Q: The target is a CopY family transcriptional regulator from unclassified Chloroflexota, possibly a single domain of it. Its site mixes greasy helical surfaces with charged side chains and an arginine-rich N-terminal stretch. How can a 65-residue minibinder cover the former while accommodating the rest?

Target: MAEPSIRRLRRLGPDEKFLGPLESAVMDRLWKRGQATVREIVDDLGKTRSLAYTTVMTIMTRLHTKGLLQRDRDGKTYVYRPAFTQAQHRERLSRELVRGLVSEFGDVALAHFAAELEGVDAGHRAALRRIAANEGGRAAR

Starting binder: SENEIVKLVIMALEMIEKVLPLSKPRARLTRRYIKMLKRALEKGEITLDEAVMVFNQFKKEFRSL

Computed backbone of the complex, before any changes:
């Protein structure tokens, strides 16, 4: 059994639902700025990476096509802005984790995990149980 | 912030190790993933998306054992 590593998982490529490392870096800069041109992102990321303008442009165009970025023309260039907040992105990833936990390990795992989370109220626990019920029904189909 | 998802994944794996009756191969797999994620968190070498992808890969390998 091969030892798990982050490098090995990166070689498998990005999942359909998930951002790759460079896509994540681009989104992180856009969330911090609020909006940006391709040049601005190139300059930001170029401080720690050697990146071609066309590489960043391709990524931002792809993120726009995926619906993760909106863009407006400002003169002869596009200004991009996130279609979702960073908080909304974290919430989506948390839901994917919980769905995966429930789908593989059942409601007992969900109950234990929910109990470990500080500040989880009864409403959030009920919502998590609804996700679990929907996932179980979907899996039976 | 960025570390919270990675910490949630670690917490989920530690809960699995503690709560579920695991075979030796499954327990060993789970411990290896916990160790890898704690290393990645310490080094700051993992994104939020990668943490969830790691959990998905763990589930796949866990199922096969």
């Amino acid at each position: 059994m091969a030892e798990p590593s982050i490098r090995r998982l990166r070689r498998l490529g990005p999942d359909e639902k998930f951002l790759g490392p460079l896509e994540s870096a681009v989104m992180d800069r856009l969330w911090k700025r609020g909006q940006a041109t391709v040049r601005e992102i190139v300059d930001d990321l170029g401080k720690t990476r050697s990146l071609a303008y066309t590489t960043v442009m391709t990524i931002m165009t792809r993120l726009h096509t995926k619906g993760l970025l909106q863009r407006d023309r400002d003169g002869k260039t596009y200004v991009y802005r996130p279609a979702f907040t960073q908080a909304q992105h974290r919430e989506r990833l948390s839901r994917e984790l919980v769905r995966g936990l429930v789908s593989e390990f059942g409601d007992v795992a969900l109950a234990h995990f929910a109990a470990e989370l500080e500040g989880v109220d009864a409403g959030h626990r009920a919502a998590l149980r609804r996700i679990a019920a929907n996932e179980g029904g979907r899996a039976a189909r | 912030s960025e570390n919270e998802i990675v910490k949630l994944v670690i917490m989920a794996l530690e809960m699995i190790e503690k709560v579920l009756p695991l075979s030796k191969p499954r327990a060993r797999l789970t411990r290896r993933y916990i160790k890898m994620l704690k290393r990645a968190l310490e080094k700051g070498e993992i994104t939020l998306d990668e943490a969830v992808m790691v959990f998905n890969q763990f589930k796949k390998e866990f199922r096969s054992l």

A: Its three helices have to match both shape and charge. All structures and binding effects here are computed, not measured.

Q: Binder Ile5 rests on target Ser94 and Val9 on target Leu97, while Glu61 grazes target Met1 and Arg8. Would Ile5Arg/Val9Leu/Glu61Trp be worth keeping?

A: No, predicted binding declines sharply. No reliable pose emerges. Added charge or bulk may disrupt the first helix's fit, but the three effects cannot be separated.

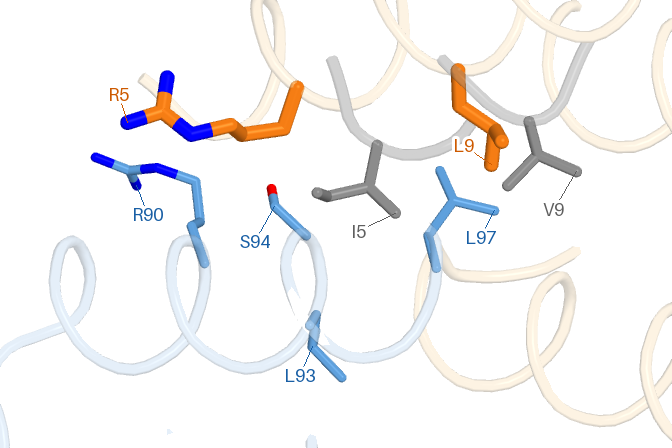
Ile5Arg/Val9Leu, laid onto the earlier pose near target Ser94 and Leu97, with old side chains gray, new ones orange and target residues blue. Only one of the repeated predictions is pictured each time, with dashes for its possible hydrogen bonds; the discussion ignores those that don't recur across predictions.

Q: Binder Arg32 forms a salt bridge with target Glu3 and touches Pro4. Is Arg32Ala predicted to bind more weakly than the starting design, or more strongly?

A: More strongly, most likely, and it becomes the current lead. Alanine keeps the Pro4 contact without the salt bridge. The contacts do not explain the gain, though shedding positive charge near the target's arginines may help.

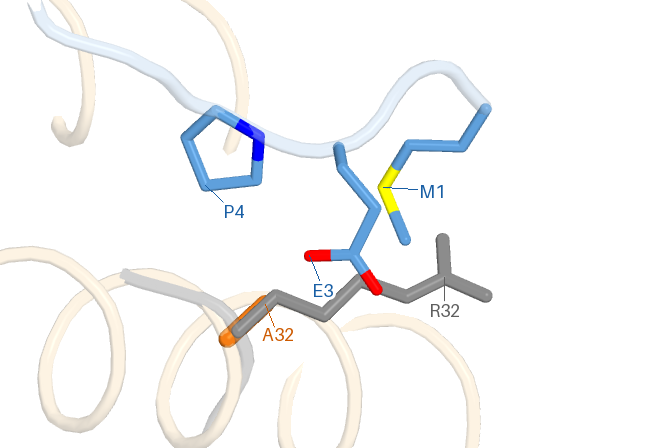
Arg32Ala beside target Met1, Glu3 and Pro4.

Q: Binder Met15 lies against target Leu101, Ala109, His112 and Phe113, and Val52 against target Phe18 and Leu93. True or false: Met15Trp/Val52Tyr weakens predicted binding.

A: True, it is predicted to become much weaker. Tyr52 reaches more of the target, even hydrogen bonding to Glu96, but Trp15 loses Leu101 and binder Val19 leaves target His112. The large rings may pry the surfaces apart.

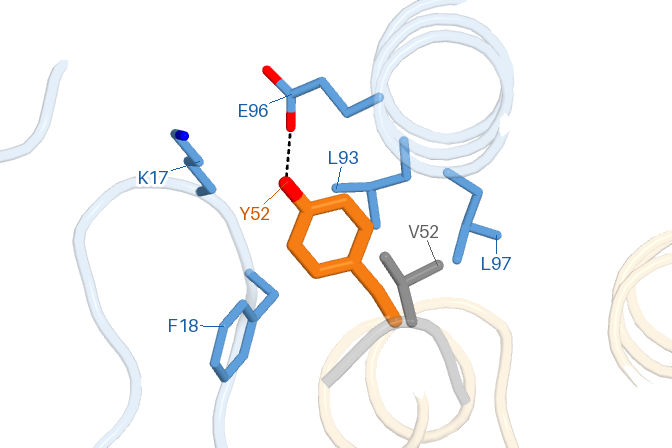
Val52Tyr among target Lys17, Phe18, Leu93, Glu96 and Leu97.

Q: Binder Glu4 hydrogen bonds to target His124, Ile16 touches target Phe105, and Met36 covers target Pro4 and Ile6. Is Glu4Gln/Ile16Phe/Met36Ala worse than the current lead?

A: Yes, far worse in the prediction, with no dependable placement. Crowding at position 16 or lost packing at 36 could contribute.

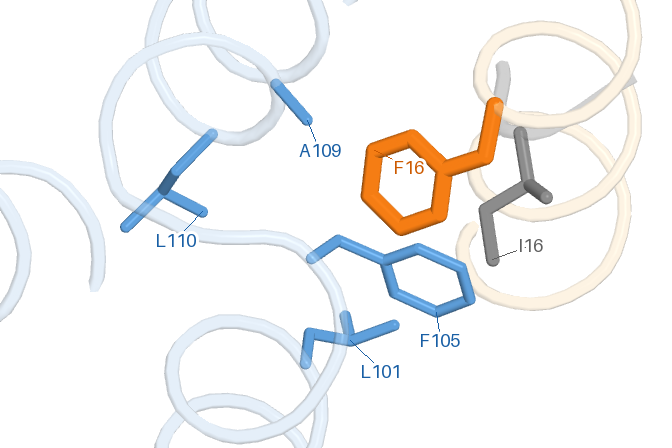
Ile16Phe near target Leu101, Phe105 and Ala109.

Q: Binder Met53 contacts target Leu9 and Phe18, and Glu61 pairs with target Arg8. Is Met53Arg/Glu61Asp expected to enhance binding?

A: Yes, modelled binding improves, making this the current lead. Arg53 keeps both contacts, reaches target Asp15 and hydrogen bonds to the Gly13 backbone, while Asp61 preserves the salt bridge. Arginine's long stem and polar tip plausibly suit this loop, though either replacement could supply the gain.

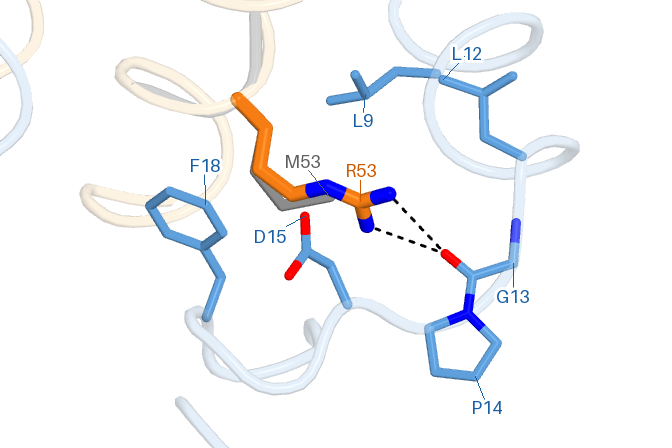
Met53Arg beside target Leu9, Gly13, Asp15 and Phe18.

Q: Binder Glu50 touches target Leu9 and forms a salt bridge with Arg10, and Arg53 has those loop contacts. Would Glu50Tyr/Arg53His be a step backward?

A: Yes, expected binding worsens greatly, and the pose is uncertain. Tyrosine cannot form the salt bridge and histidine lacks arginine's reach, so either may matter.

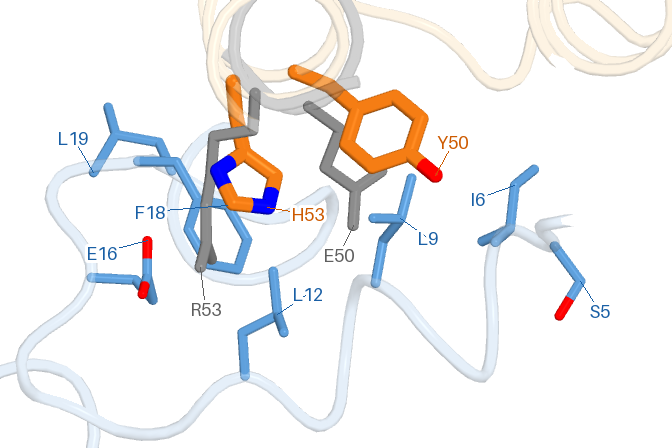
Glu50Tyr/Arg53His near target Leu9, Leu12 and Phe18.

Q: Binder Met11 meets target Glu116, Phe55 covers target Leu97 and Leu101, and Lys59 lies along target Gly100 and Glu104. Is Met11Ala/Phe55His/Lys59His worth adopting?

A: No, computed binding falls steeply. Ala11 and His55 retain the old partners, and His59 touches target Glu104 and Phe105. Histidine is probably too polar for the leucines, or too weakly charged for the glutamate.

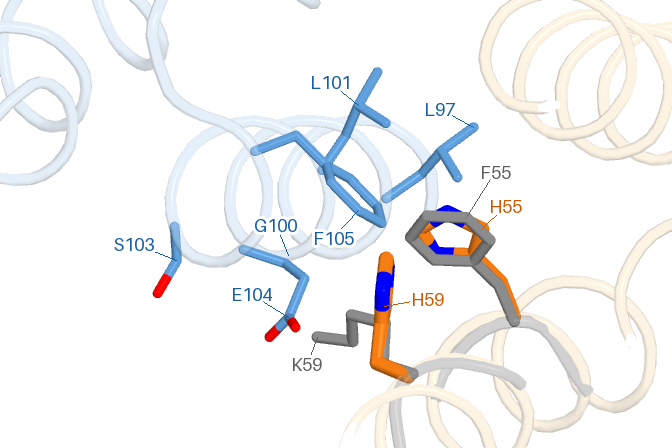
Phe55His/Lys59His facing target Leu97, Leu101, Glu104 and Phe105.

Q: Binder Glu4 bonds to target His124 but sits near the like-charged Asp121. Val52 still rests on target Phe18 and Leu93. Would Glu4Met/Val52Phe be expected to bind more weakly or more strongly?

A: Much more weakly, most likely, and no credible pose results. A second aromatic at 52 suggests limited room, although neither ring is tested alone.

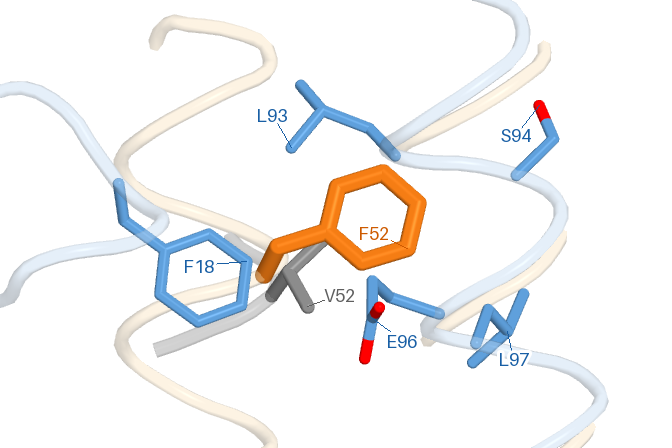
Val52Phe near target Phe18, Leu93 and Leu97.

Q: Binder Met11 touches target Glu116, Val54 skims target Ile6 and Leu9, and Lys59 meets target Gly100 and Glu104. True or false: Met11Ile/Val54Ala/Lys59Arg weakens modelled binding.

A: False, it is predicted to bind more strongly and becomes the current lead. Ile11 reaches target Phe113, and Ala54 settles against Leu9. Arg59 adds a salt bridge to target Glu104 and a hydrogen bond to the Gly100 backbone. Closer packing and arginine's branched polar tip may both contribute.

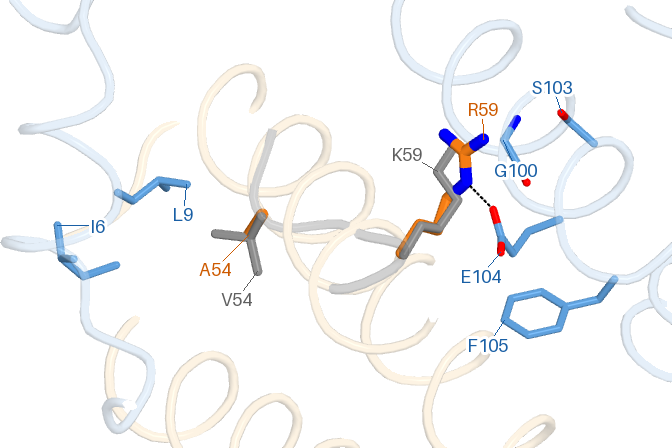
Val54Ala/Lys59Arg with target Ile6, Leu9, Gly100 and Glu104.

Q: Binder Ala12 sits against target Phe113, and Ala40 against target Ile6. Is Ala12Val/Ala40Ser worse than the current lead?

A: Yes, it is expected to be far worse, with no trustworthy pose. Valine may overfill a tight space, or serine's hydroxyl may sit poorly against isoleucine.

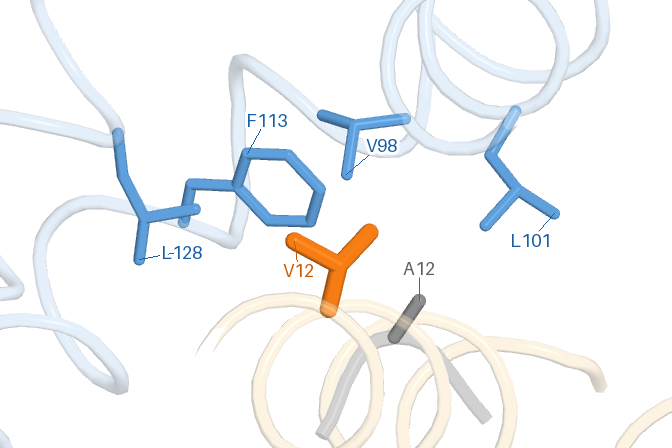
Ala12Val near target Leu101 and Phe113.

Q: Binder Glu4 now only brushes target His124. Arg53 contacts target Leu12, Phe18 and the Gly13 backbone, and Arg63 pairs with target Glu104. Does Glu4Lys/Arg53Tyr/Arg63Phe enhance computed binding?

A: No, it greatly reduces predicted binding and leaves the pose unresolved. Losing both arginines' polar contacts is one possible cause, and the charge reversal at 4 is another.

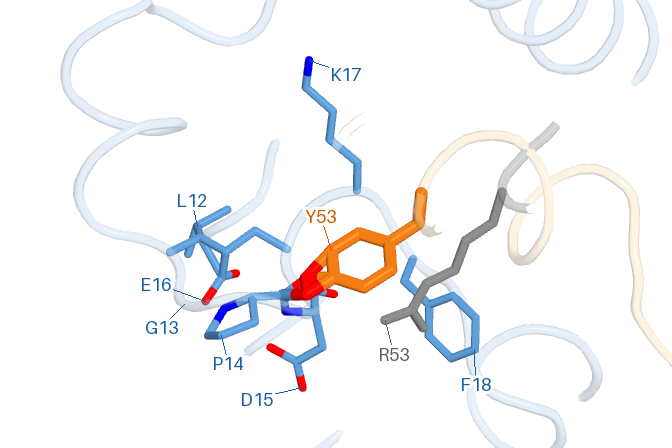
Arg53Tyr beside target Leu12, Gly13 and Phe18.

Q: Binder Leu48 leans on target Arg90. Asp49 touches target Phe18, Leu19 and Leu93, hydrogen bonding to His89 and the Leu19 backbone. Would Leu48Gln/Asp49Tyr be a step backward?

A: Yes, modelled binding worsens. Gln48 shifts to target Leu93. Tyr49 keeps the His89 bond and reaches Ser24, but loses the backbone bond, which may matter more than the added surface.

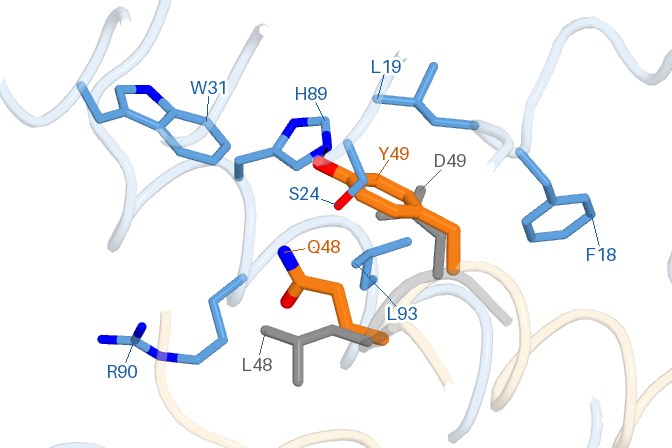
Leu48Gln/Asp49Tyr among target Leu19, Ser24, His89 and Leu93.

Q: With binder Leu48 on target Arg90, and Arg53 on target Leu12, Gly13 and Phe18, would Leu48Asp/Arg53Gln be worth keeping?

A: Not especially; predicted binding barely changes, so the current lead stays. Asp48 hardly reaches the target, and Gln53 retains only Phe18. A new salt bridge from binder Glu4 to target Arg90 may compensate, but the Gly13 bond appears dispensable.

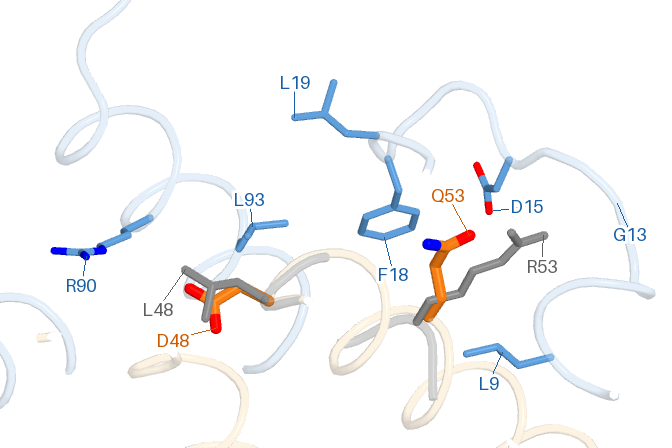
Leu48Asp/Arg53Gln near target Gly13, Phe18, Arg90 and Leu93.

Q: Binder Met36 covers target Pro4 and Ser5, and Phe62 meets target Phe105. Is Met36Asp/Phe62Met predicted to bind more weakly or more strongly?

A: Far more weakly, in all likelihood, with no convincing placement. Burying a charge at 36 or giving up the aromatic pairing could be responsible.

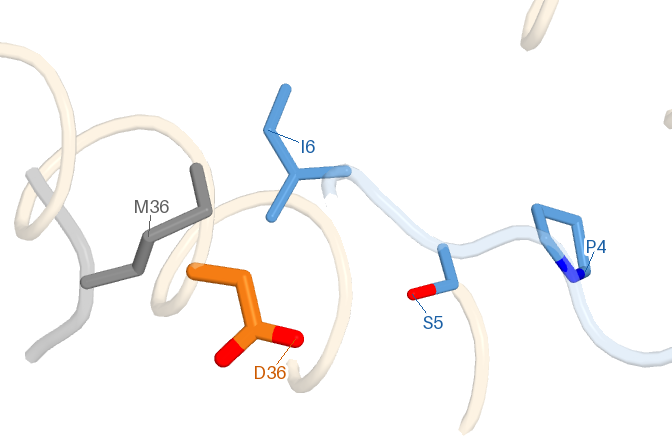
Met36Asp beside target Pro4, Ser5 and Ile6.

Q: Binder Tyr33 touches target Pro4 and hydrogen bonds to Arg8, while Arg53 lies along target Leu12, Gly13 and Phe18. True or false: Tyr33Phe/Arg53Glu is expected to weaken binding.

A: True, computed binding becomes much weaker, and the pose is unreliable. Phenylalanine lacks the bonding hydroxyl, and glutamate may be repelled by target Asp15.

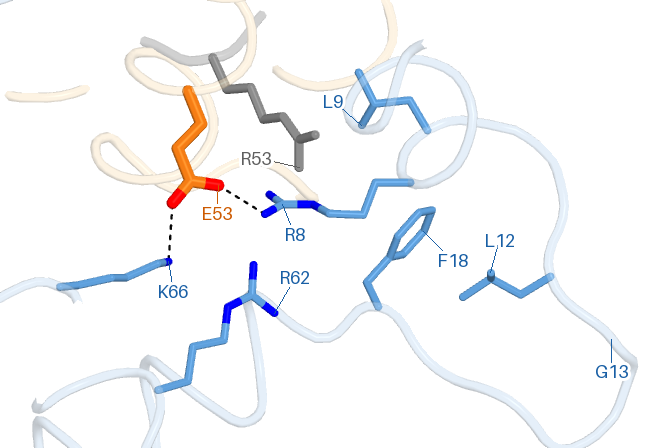
Arg53Glu near target Leu12, Gly13 and Phe18.

Q: Binder Lys7 grazes target His124, and Ala32 touches target Pro4. Is Lys7Thr/Ala32Tyr worse than the current lead?

A: No, it is predicted to be equivalent, and is not carried forward. Thr7 makes no lasting contact, while Tyr32 spreads across target Met1, Glu3 and Pro4. Position 32 seems to have room, with little to gain from filling it.

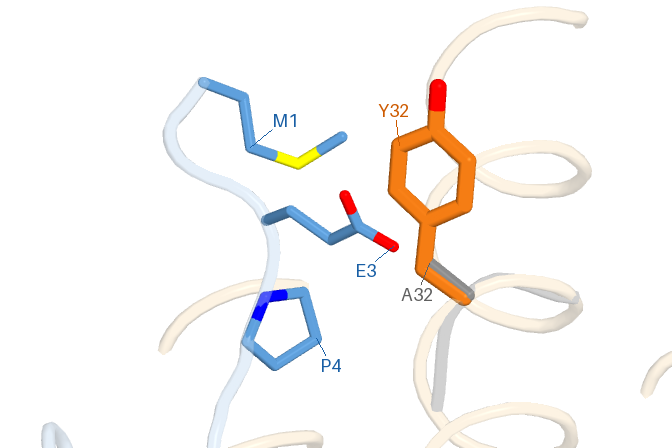
Lys7Thr/Ala32Tyr, showing position 32 against target Met1, Glu3 and Pro4.

Q: Which design comes out best?

A: The one carrying Met11Ile/Arg32Ala/Met53Arg/Val54Ala/Lys59Arg/Glu61Asp. It is predicted to bind far better than the start, with a confidently modelled interface.

Final binder: SENEIVKLVIIALEMIEKVLPLSKPRARLTRAYIKMLKRALEKGEITLDEAVRAFNQFRKDFRSL

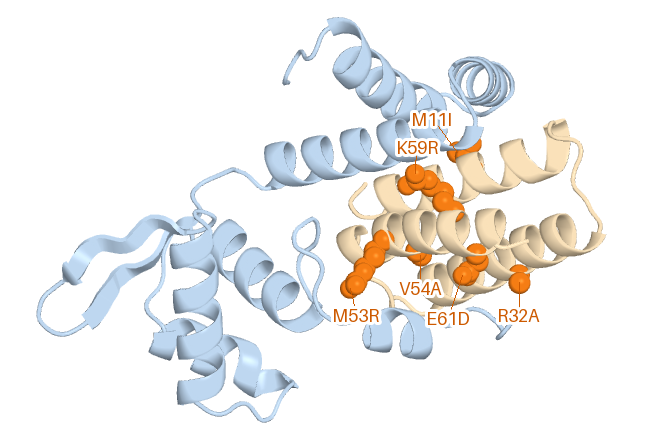
The whole final complex, target pale blue and binder pale orange, with side chains that differ from the start as orange spheres.

Q: What does this target want from a binder?

A: The predictions favor a closely fitted nonpolar face. Binder Val9, Ile11, Ala12, Met15, Ile16, Phe55, Phe58 and Phe62 cover target Leu97, Leu101, Phe105 and Phe113, with compact Val52 against Phe18 and Leu93. Binder Met36, Ala40 and Ala54 cradle the target's N-terminal stretch, where an uncharged residue suits binder position 32.

Around that face they favor complementary polar groups: acids at binder 50 and 61 for target Arg10 and Arg8, arginines at 59 and 63 for Glu104, and Asp49 for His89 and the Leu19 backbone. Position 53 appears to suit a flexible, nonacidic side chain such as arginine or glutamine.

They disfavor extra bulk at binder 12, 15, 16 and 52, polar groups at 36, 40 and 55, and rings or acids at 53. Those cautions all come from combined replacements, so each is tentative.